# Antibody design against an archaeal peroxiredoxin

Target peroxiredoxin: MMTMETTRSEVRKKNKLVLVVSKGTLDGAYPAFILATTAAAQGMDVYMYFTFGGMKLLTKGQLENLSTSKDLGLTTEQLKELVARGGMPTIDQMLKMAAEAGVHINACSPTMKLFGTTKENLVLPEADVVGASTFLEWASDPDAITLFI

Starting Fv (heavy chain H:, light chain L:, each numbered sequentially): VH: EVQLQESGPSLVKPSQTLSLTCSVTGDSIRGRYWSWIRKFPGNKLEYMGYISSGGSTYYHPSLKSRISITRDTSKNQYYLQLNSVTTEDTATYYCARPPQIYWGQGTSVTVSS VL: DIVLTQSPATLSVTPGDSVSLSCRASQSVWKYLHWYQQKSHESPRLLIKYAEILDSGIPSRFSGSGSGTDFTLSINSVETEDFGMYFCQQLYKYPYTFGGGTKLEIK

The two are predicted to dock like this:
Amino acid sequence: MMTMETTRSEVRKKNKLVLVVSKGTLDGAYPAFILATTAAAQGMDVYMYFTFGGMKLLTKGQLENLSTSKDLGLTTEQLKELVARGGMPTIDQMLKMAAEAGVHINACSPTMKLFGTTKENLVLPEADVVGASTFLEWASDPDAITLFI
Amino acid sequence: EVQLQESGPSLVKPSQTLSLTCSVTGDSIRGRYWSWIRKFPGNKLEYMGYISSGGSTYYHPSLKSRISITRDTSKNQYYLQLNSVTTEDTATYYCARPPQIYWGQGTSVTVSS
Amino acid sequence: DIVLTQSPATLSVTPGDSVSLSCRASQSVWKYLHWYQQKSHESPRLLIKYAEILDSGIPSRFSGSGSGTDFTLSINSVETEDFGMYFCQQLYKYPYTFGGGTKLEIK
Repeated sequence: MMTMETTRSEVRKKNKLVLVVSKGTLDGAYPAFILATTAAAQGMDVYMYFTFGGMKLLTKGQLENLSTSKDLGLTTEQLKELVARGGMPTIDQMLKMAAEAGVHINACSPTMKLFGTTKENLVLPEADVVGASTFLEWASDPDAITLFI
Repeated sequence: EVQLQESGPSLVKPSQTLSLTCSVTGDSIRGRYWSWIRKFPGNKLEYMGYISSGGSTYYHPSLKSRISITRDTSKNQYYLQLNSVTTEDTATYYCARPPQIYWGQGTSVTVSS
Repeated sequence: DIVLTQSPATLSVTPGDSVSLSCRASQSVWKYLHWYQQKSHESPRLLIKYAEILDSGIPSRFSGSGSGTDFTLSINSVETEDFGMYFCQQLYKYPYTFGGGTKLEIK
């Protein structure tokens, strides 16, 4: 048998996206929200889990003032100008659009305790506050794509 | 499958309150956003507002003083209240699940004496 | 408010023709634009999500393109069931707004 078609396993379609969002930089936030909103538009069930640096993206006063990764080679002002010139939404808008599209927005409970962040400090009152065990329940789904960003 | 159905009066007198119900089947209304949209004579569509998964509301600025969107999760329904109606509120009213993927059948409301 | 201008207001065609409908936004809405079809006495039917993503169950003769301010809905080889109204909607900034519509009618 010289062909590679001897396997008859069912091709499994991924219908869930699980994102750990650990970076609170402007250039880290855009890929996270673009993937989340695009997956939701394609009919996937999407979970975002914001931890450590990523918590800035959910926190009042912080998501408006994100830093930019030094590896990018652009200043934050330069990146903001490129984004605005391209007509891309702000991170605040991207977060609201994700929530409206049904993306599950989740704040890491241990991070909130570590940083002293309260639920009242969160931009979205509908955001859930959950721990790593809840994240692992989503990530354990064999139909899930799980990404750490 | 998600289905939405509007119900309520087809005729309302000027200065009264228009009250409509959206009944949802195939999904729980808890955990998602729910909206109202209306279509005027002449094919003009207006996004009226929403109730969020957490119960917060957004209303079109021109309606903000007169509109209320509420929900009852135990009945899997959400509601539109529009106060002090005039003939200019004559329209077909739709409930819809954002980002407007699912629409109800629509209910025609005439405001006249 | 973001104004969406649809053109033409009416488009008369013969079944089998290919057509393009235009939606122009008064400011950038990036990719956050939907296209709907509405036939008489029916609710709007979603065709295209986020400028270019075909909704489930919509025939492949429909396609969408554009970003920013200029958007196009294309119908390859119009069929008799395609006649009706077509609306665009921006989902970029509240209040969400709709275009005035294009009527696609038989010549």

All structures and effects described here are computed predictions, not measurements.

## Step 1

Problem: What happens when L:W30F (CDR-L1) joins L:Y50W (CDR-L2)?

Solution: The pair is predicted to be very harmful and is discarded. In the parent, the best design so far, L:Trp30 covers target Ile34, Gly87, Met88, Pro89 and Met94, while L:Tyr50 meets Ala41. The variant cannot be placed reliably, so contacts cannot explain the loss.

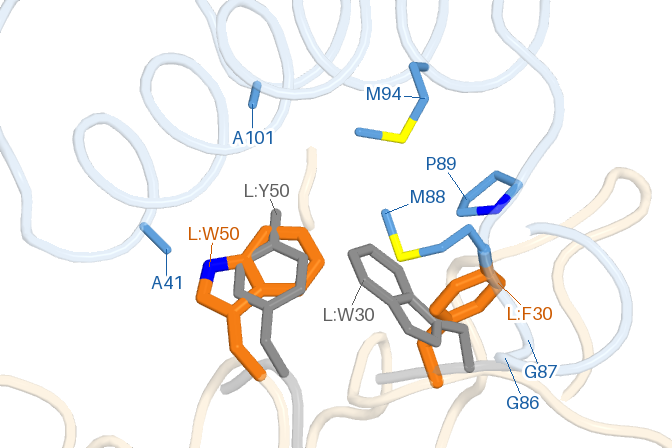
L:W30F and L:Y50W near target Ala41, Met88 and Pro89, with old side chains gray, new ones orange and the target blue. Throughout, dashed lines are the polar contacts of just the one model drawn; the discussion ignores those that don't recur across predictions.

## Step 2

Problem: How does L:Y92M in CDR-L3 fare?

Solution: It outperforms the parent in silico and is kept. Methionine still rests on target Pro89, though a backbone hydrogen bond to Gln93 disappears. L:Ser28 gains one to the target Gly87 backbone, perhaps because the flexible side chain lets neighboring loops settle.

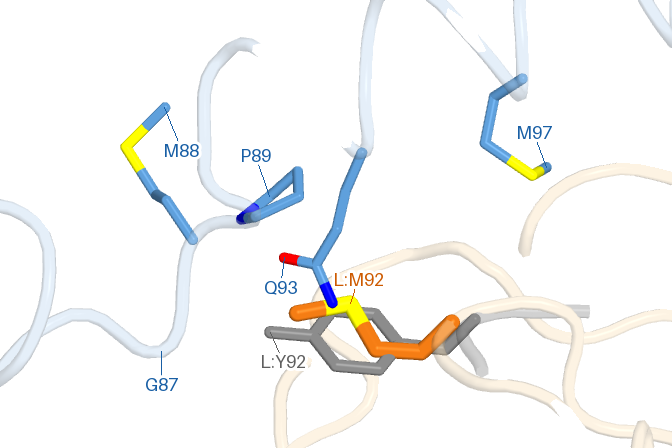
L:Y92M beside target Gly87, Pro89 and Gln93.

## Step 3

Problem: What does H:Y33H do in CDR-H1?

Solution: The swap is predicted to be strongly deleterious and is rejected. Histidine retains target Ala99 and Glu100 but loses tyrosine's packing and hydrogen bond with Glu126, probably for lack of reach.

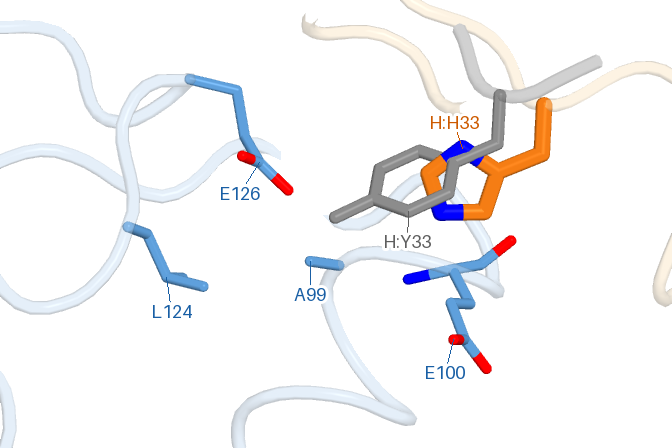
H:Y33H with target Ala99, Glu100 and Glu126.

## Step 4

Problem: What follows from H:G54S (CDR-H2) with L:K93N (CDR-L3)?

Solution: Together they are predicted to be beneficial, and both stay. H:Ser54 lies against target Pro125 and Glu126, where glycine only grazed Glu126. L:Asn93 hydrogen-bonds to target Gln93, whereas lysine had no stable partner. Either new contact could account for the gain.

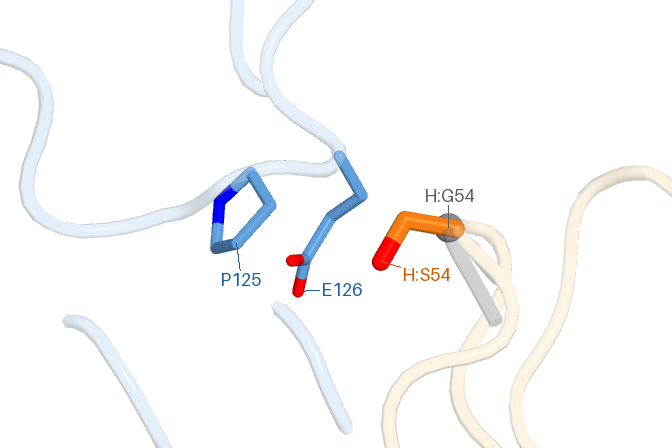
H:G54S beside target Pro125 and Glu126.

## Step 5

Problem: Does L:K31L in CDR-L1 matter?

Solution: It is predicted to be neutral, so the parent stands. Neither lysine nor leucine engages the target consistently, which may be why removing the charge changes little.

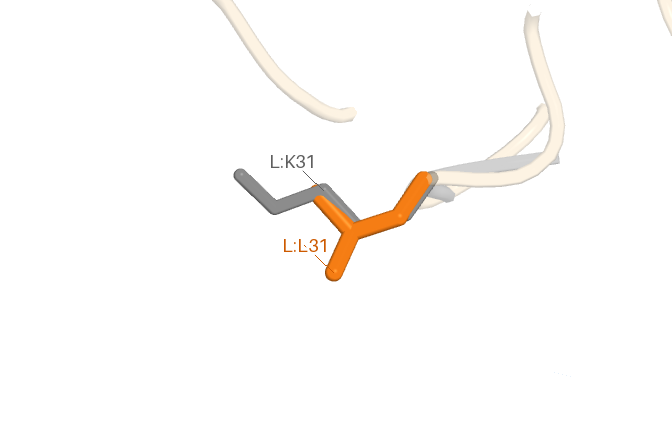
L:K31L, with no target residue close enough to draw.

## Step 6

Problem: How do H:Y33S and L:Y50Q compare with the parent?

Solution: They underperform badly in silico and are dropped. H:Ser33 hydrogen-bonds to the backbone at target Ala99 and Glu100 but abandons Glu126. L:Gln50 bonds to target Thr38 and keeps Ala41, yet loses Met97. New polar contacts apparently cannot replace the two rings.

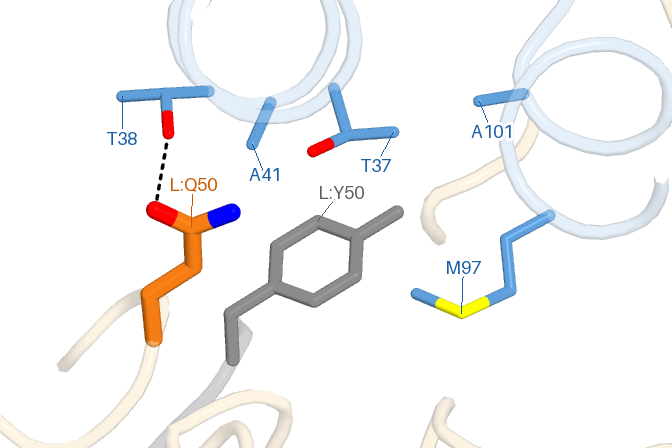
L:Y50Q among target Thr38, Ala41 and Met97.

## Step 7

Problem: What is the effect of L:Y96H in CDR-L3?

Solution: The swap is predicted to be harmless but brings no gain and is not kept. Tyrosine packs against and hydrogen-bonds to target Glu100, which histidine only brushes. New bonds from H:Tyr33 and H:Tyr50 to target Lys96 may compensate.

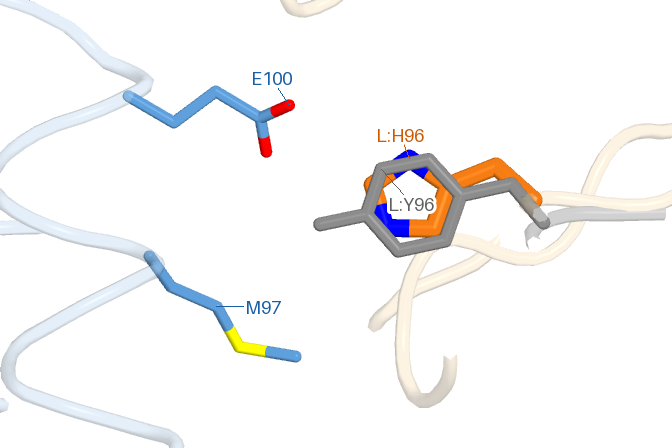
L:Y96H near target Met97 and Glu100.

## Step 8

Problem: How does CDR-H2 respond to H:S52G plus H:S54T?

Solution: This pair is predicted to be harmful, leaving the parent in place. H:Gly52 gives up a faint touch on target Glu126, and H:Thr54 keeps Glu126 but loses Pro125. A more flexible backbone or threonine's branching might unsettle the loop.

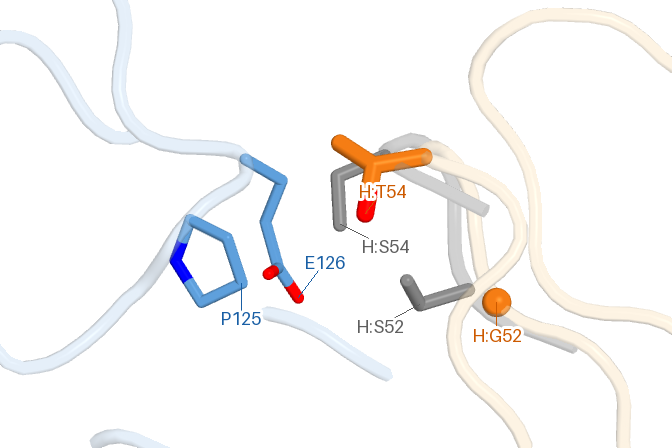
H:S52G and H:S54T near target Pro125 and Glu126.

## Step 9

Problem: What comes of H:P98N and H:I101D in CDR-H3?

Solution: The combination is predicted to be helpful and becomes the parent. Proline hardly meets target Glu100, whereas H:Asn98 packs against it and donates a hydrogen bond, as an amide can to a carboxylate. That is a plausible cause, although H:Asp101, which like isoleucine makes no lasting contact, could contribute indirectly.

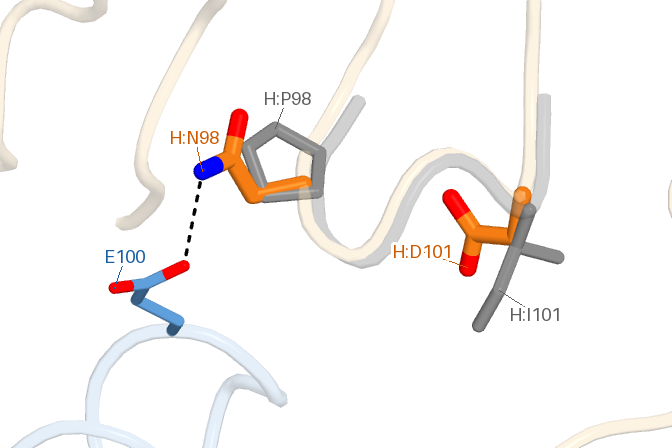
H:P98N and H:I101D with target Glu100.

## Step 10

Problem: What if H:P99V (CDR-H3) accompanies L:Y50P?

Solution: A large deleterious effect is predicted, and neither is kept. H:Val99 adds target Glu100 to proline's contact with Ala101. L:Pro50, however, loses target Thr37 and Met97 and scarcely reaches Ala41. Hydrogen bonds from H:Asn98 and L:Lys49 also vanish, suggesting that both loops are disturbed.

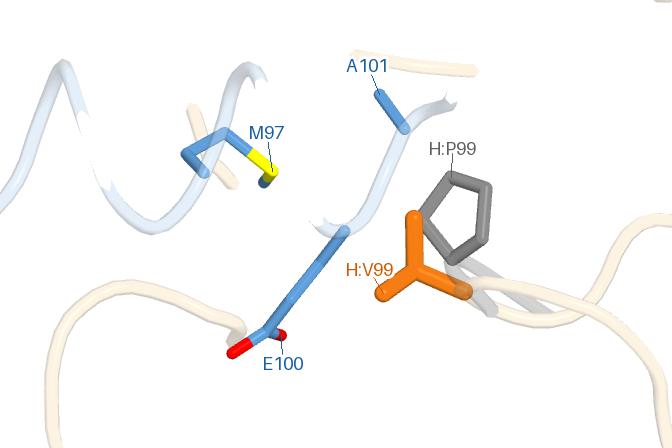
H:P99V near target Glu100 and Ala101.

## Step 11

Problem: How do the acidic swaps L:Y32E (CDR-L1) and L:Y94D (CDR-L3) perform?

Solution: They underperform in silico and are set aside. L:Glu32 retains target Met97 but loses Pro89. L:Asp94 forms a salt bridge with target Lys96, replacing tyrosine's packing there and its hydrogen bond to Glu100. Carboxylates may be poorly suited beside nonpolar Met97 and acidic Glu100.

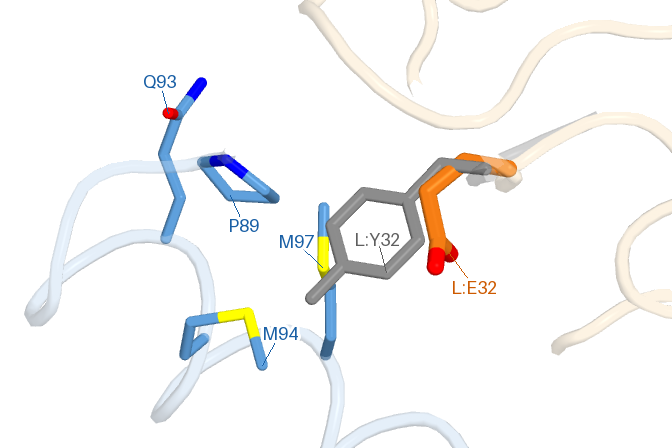
L:Y32E beside target Pro89 and Met97.

## Step 12

Problem: What results from L:S28F (CDR-L1) with L:N93A?

Solution: The prediction is that they are harmful, so the parent remains. L:Phe28 lies across target Gly86 and Gly87 but lacks serine's hydrogen bond to the Gly87 backbone. L:Ala93 loses the bond to target Gln93. Extra packing seems not to repay the two lost bonds.

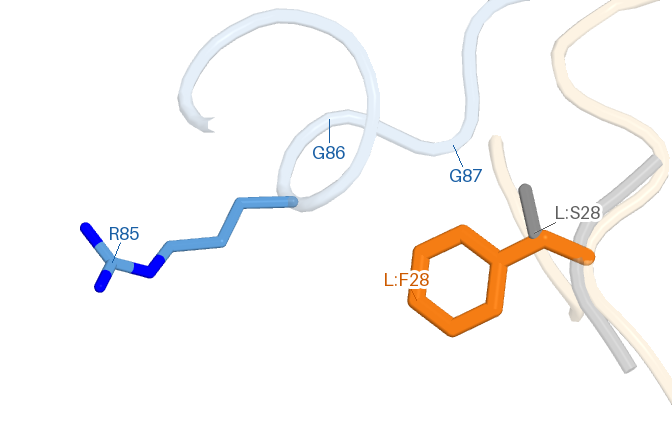
L:S28F next to target Gly86 and Gly87.

## Step 13

Problem: What does L:Y50S do on its own?

Solution: It is predicted to be deleterious and is rejected. Tyrosine spans target Thr37, Ala41 and Met97, while serine only skims Ala41. L:Leu91 also loses target Met97. This isolated swap suggests that the ring's coverage matters, and a hydroxyl alone is insufficient.

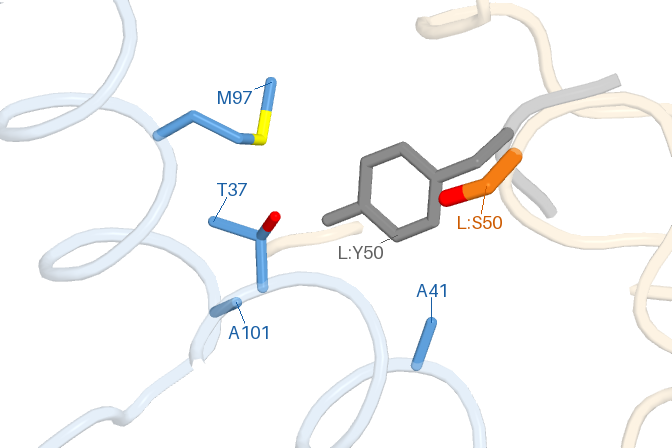
L:Y50S with target Thr37, Ala41 and Met97.

## Step 14

Problem: What is the joint effect of L:Y32S and L:M92S?

Solution: The variant underperforms by a wide margin in silico and is discarded. Both positions lose target Pro89. L:Ser32 only grazes Met97, and L:Ser92 lacks the backbone bond to Gln93 that methionine makes in this parent. L:Tyr50 and L:Leu91 also release target Met97, so the hydrophobic cluster appears to loosen.

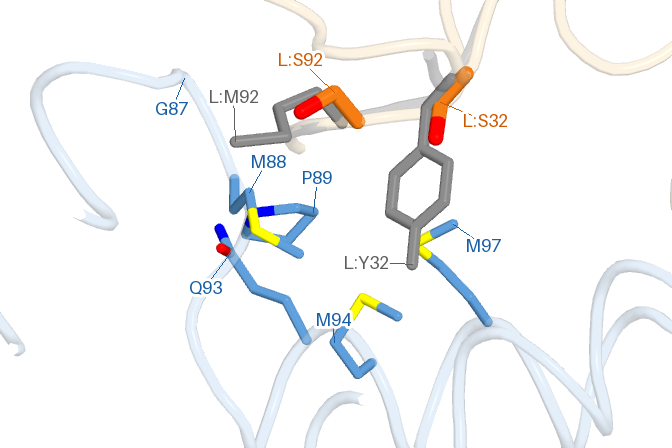
L:Y32S and L:M92S near target Pro89, Gln93 and Met97.

## Step 15

Problem: How do H:R32I (CDR-H1) and H:S53R (CDR-H2) fare?

Solution: They are predicted to be harmful and are not adopted. H:Ile32 preserves arginine's contact with target Gly102. H:Arg53 turns serine's slight touch on target Glu126 into packing and adds a salt bridge to Asp128. However, H:Asn98 loses its bond to target Glu100 and H:Pro99 leaves Ala101, which may outweigh those gains.

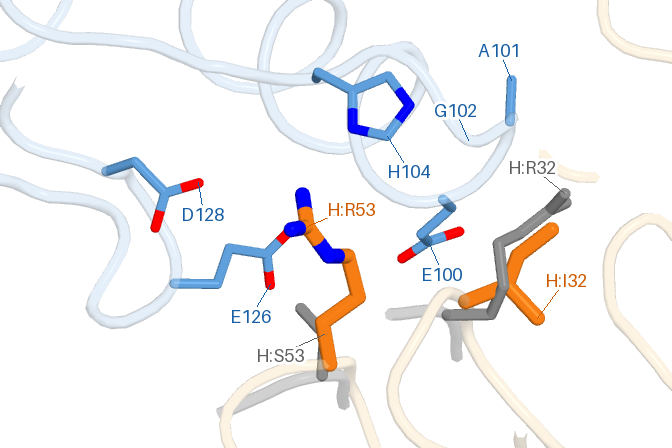
H:R32I and H:S53R with target Gly102, Glu126 and Asp128.

## Step 16

Problem: What does L:Y96R change?

Solution: Its predicted effect is neutral, and the parent is retained. A salt bridge to target Glu100 replaces tyrosine's packing there and its hydrogen bonds to Lys96 and Glu100. As with histidine, H:Tyr33 and H:Tyr50 engage target Lys96, possibly making up the difference.

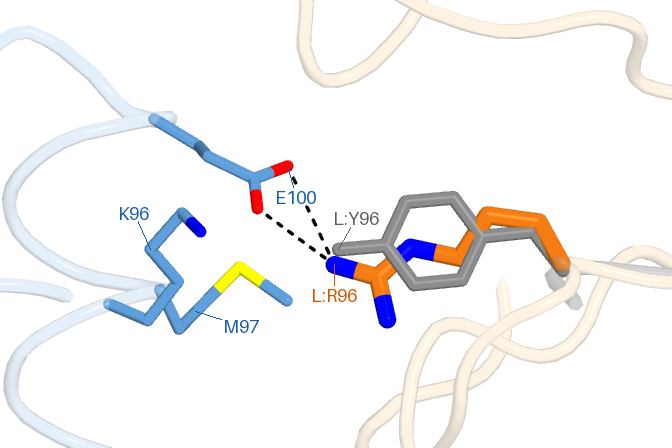
L:Y96R beside target Lys96 and Glu100.

## The resulting design

The best design comes from step 9 and carries L:Y92M, H:G54S, L:K93N, H:P98N and H:I101D. It far outperforms the start in silico, with a confidently modelled interface.

Final sequence: VH: EVQLQESGPSLVKPSQTLSLTCSVTGDSIRGRYWSWIRKFPGNKLEYMGYISSSGSTYYHPSLKSRISITRDTSKNQYYLQLNSVTTEDTATYYCARNPQDYWGQGTSVTVSS VL: DIVLTQSPATLSVTPGDSVSLSCRASQSVWKYLHWYQQKSHESPRLLIKYAEILDSGIPSRFSGSGSGTDFTLSINSVETEDFGMYFCQQLMNYPYTFGGGTKLEIK

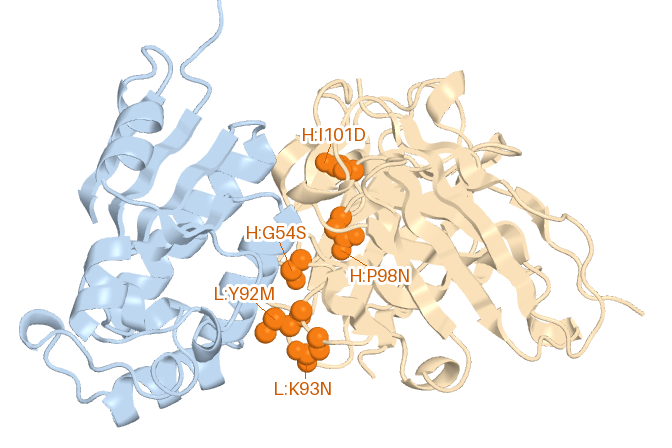
The final complex, with the target pale blue, the binder pale orange and side chains differing from the start as orange spheres.

## What this target wants

The predictions favor large side chains over the target's nonpolar surface: L:Trp30 across Ile34, Met88, Pro89 and Met94, L:Tyr32 and L:Met92 on Pro89, and L:Tyr50 across Thr37, Ala41 and Met97. H:Tyr33 supplies the length and hydroxyl to link target Ala99 and Glu100 with Glu126. The evidence is clearest at H:33, L:50 and L:92, each of which is changed alone.

Around these, the favored design has compact polar residues: H:Asn98 at target Glu100, L:Asn93 at Gln93, L:Ser28 at Gly87 and H:Ser54 at Pro125. Hydrogen-bond donors, including L:Tyr94, suit target Glu100. L:96 also accepts histidine or arginine, and L:31 accepts leucine.

The predictions argue against shrinking H:Tyr33 or L:Tyr50, stripping the cover from target Pro89 and Met97, or sacrificing existing contacts for a salt bridge, since no variant that adds one improves on its parent.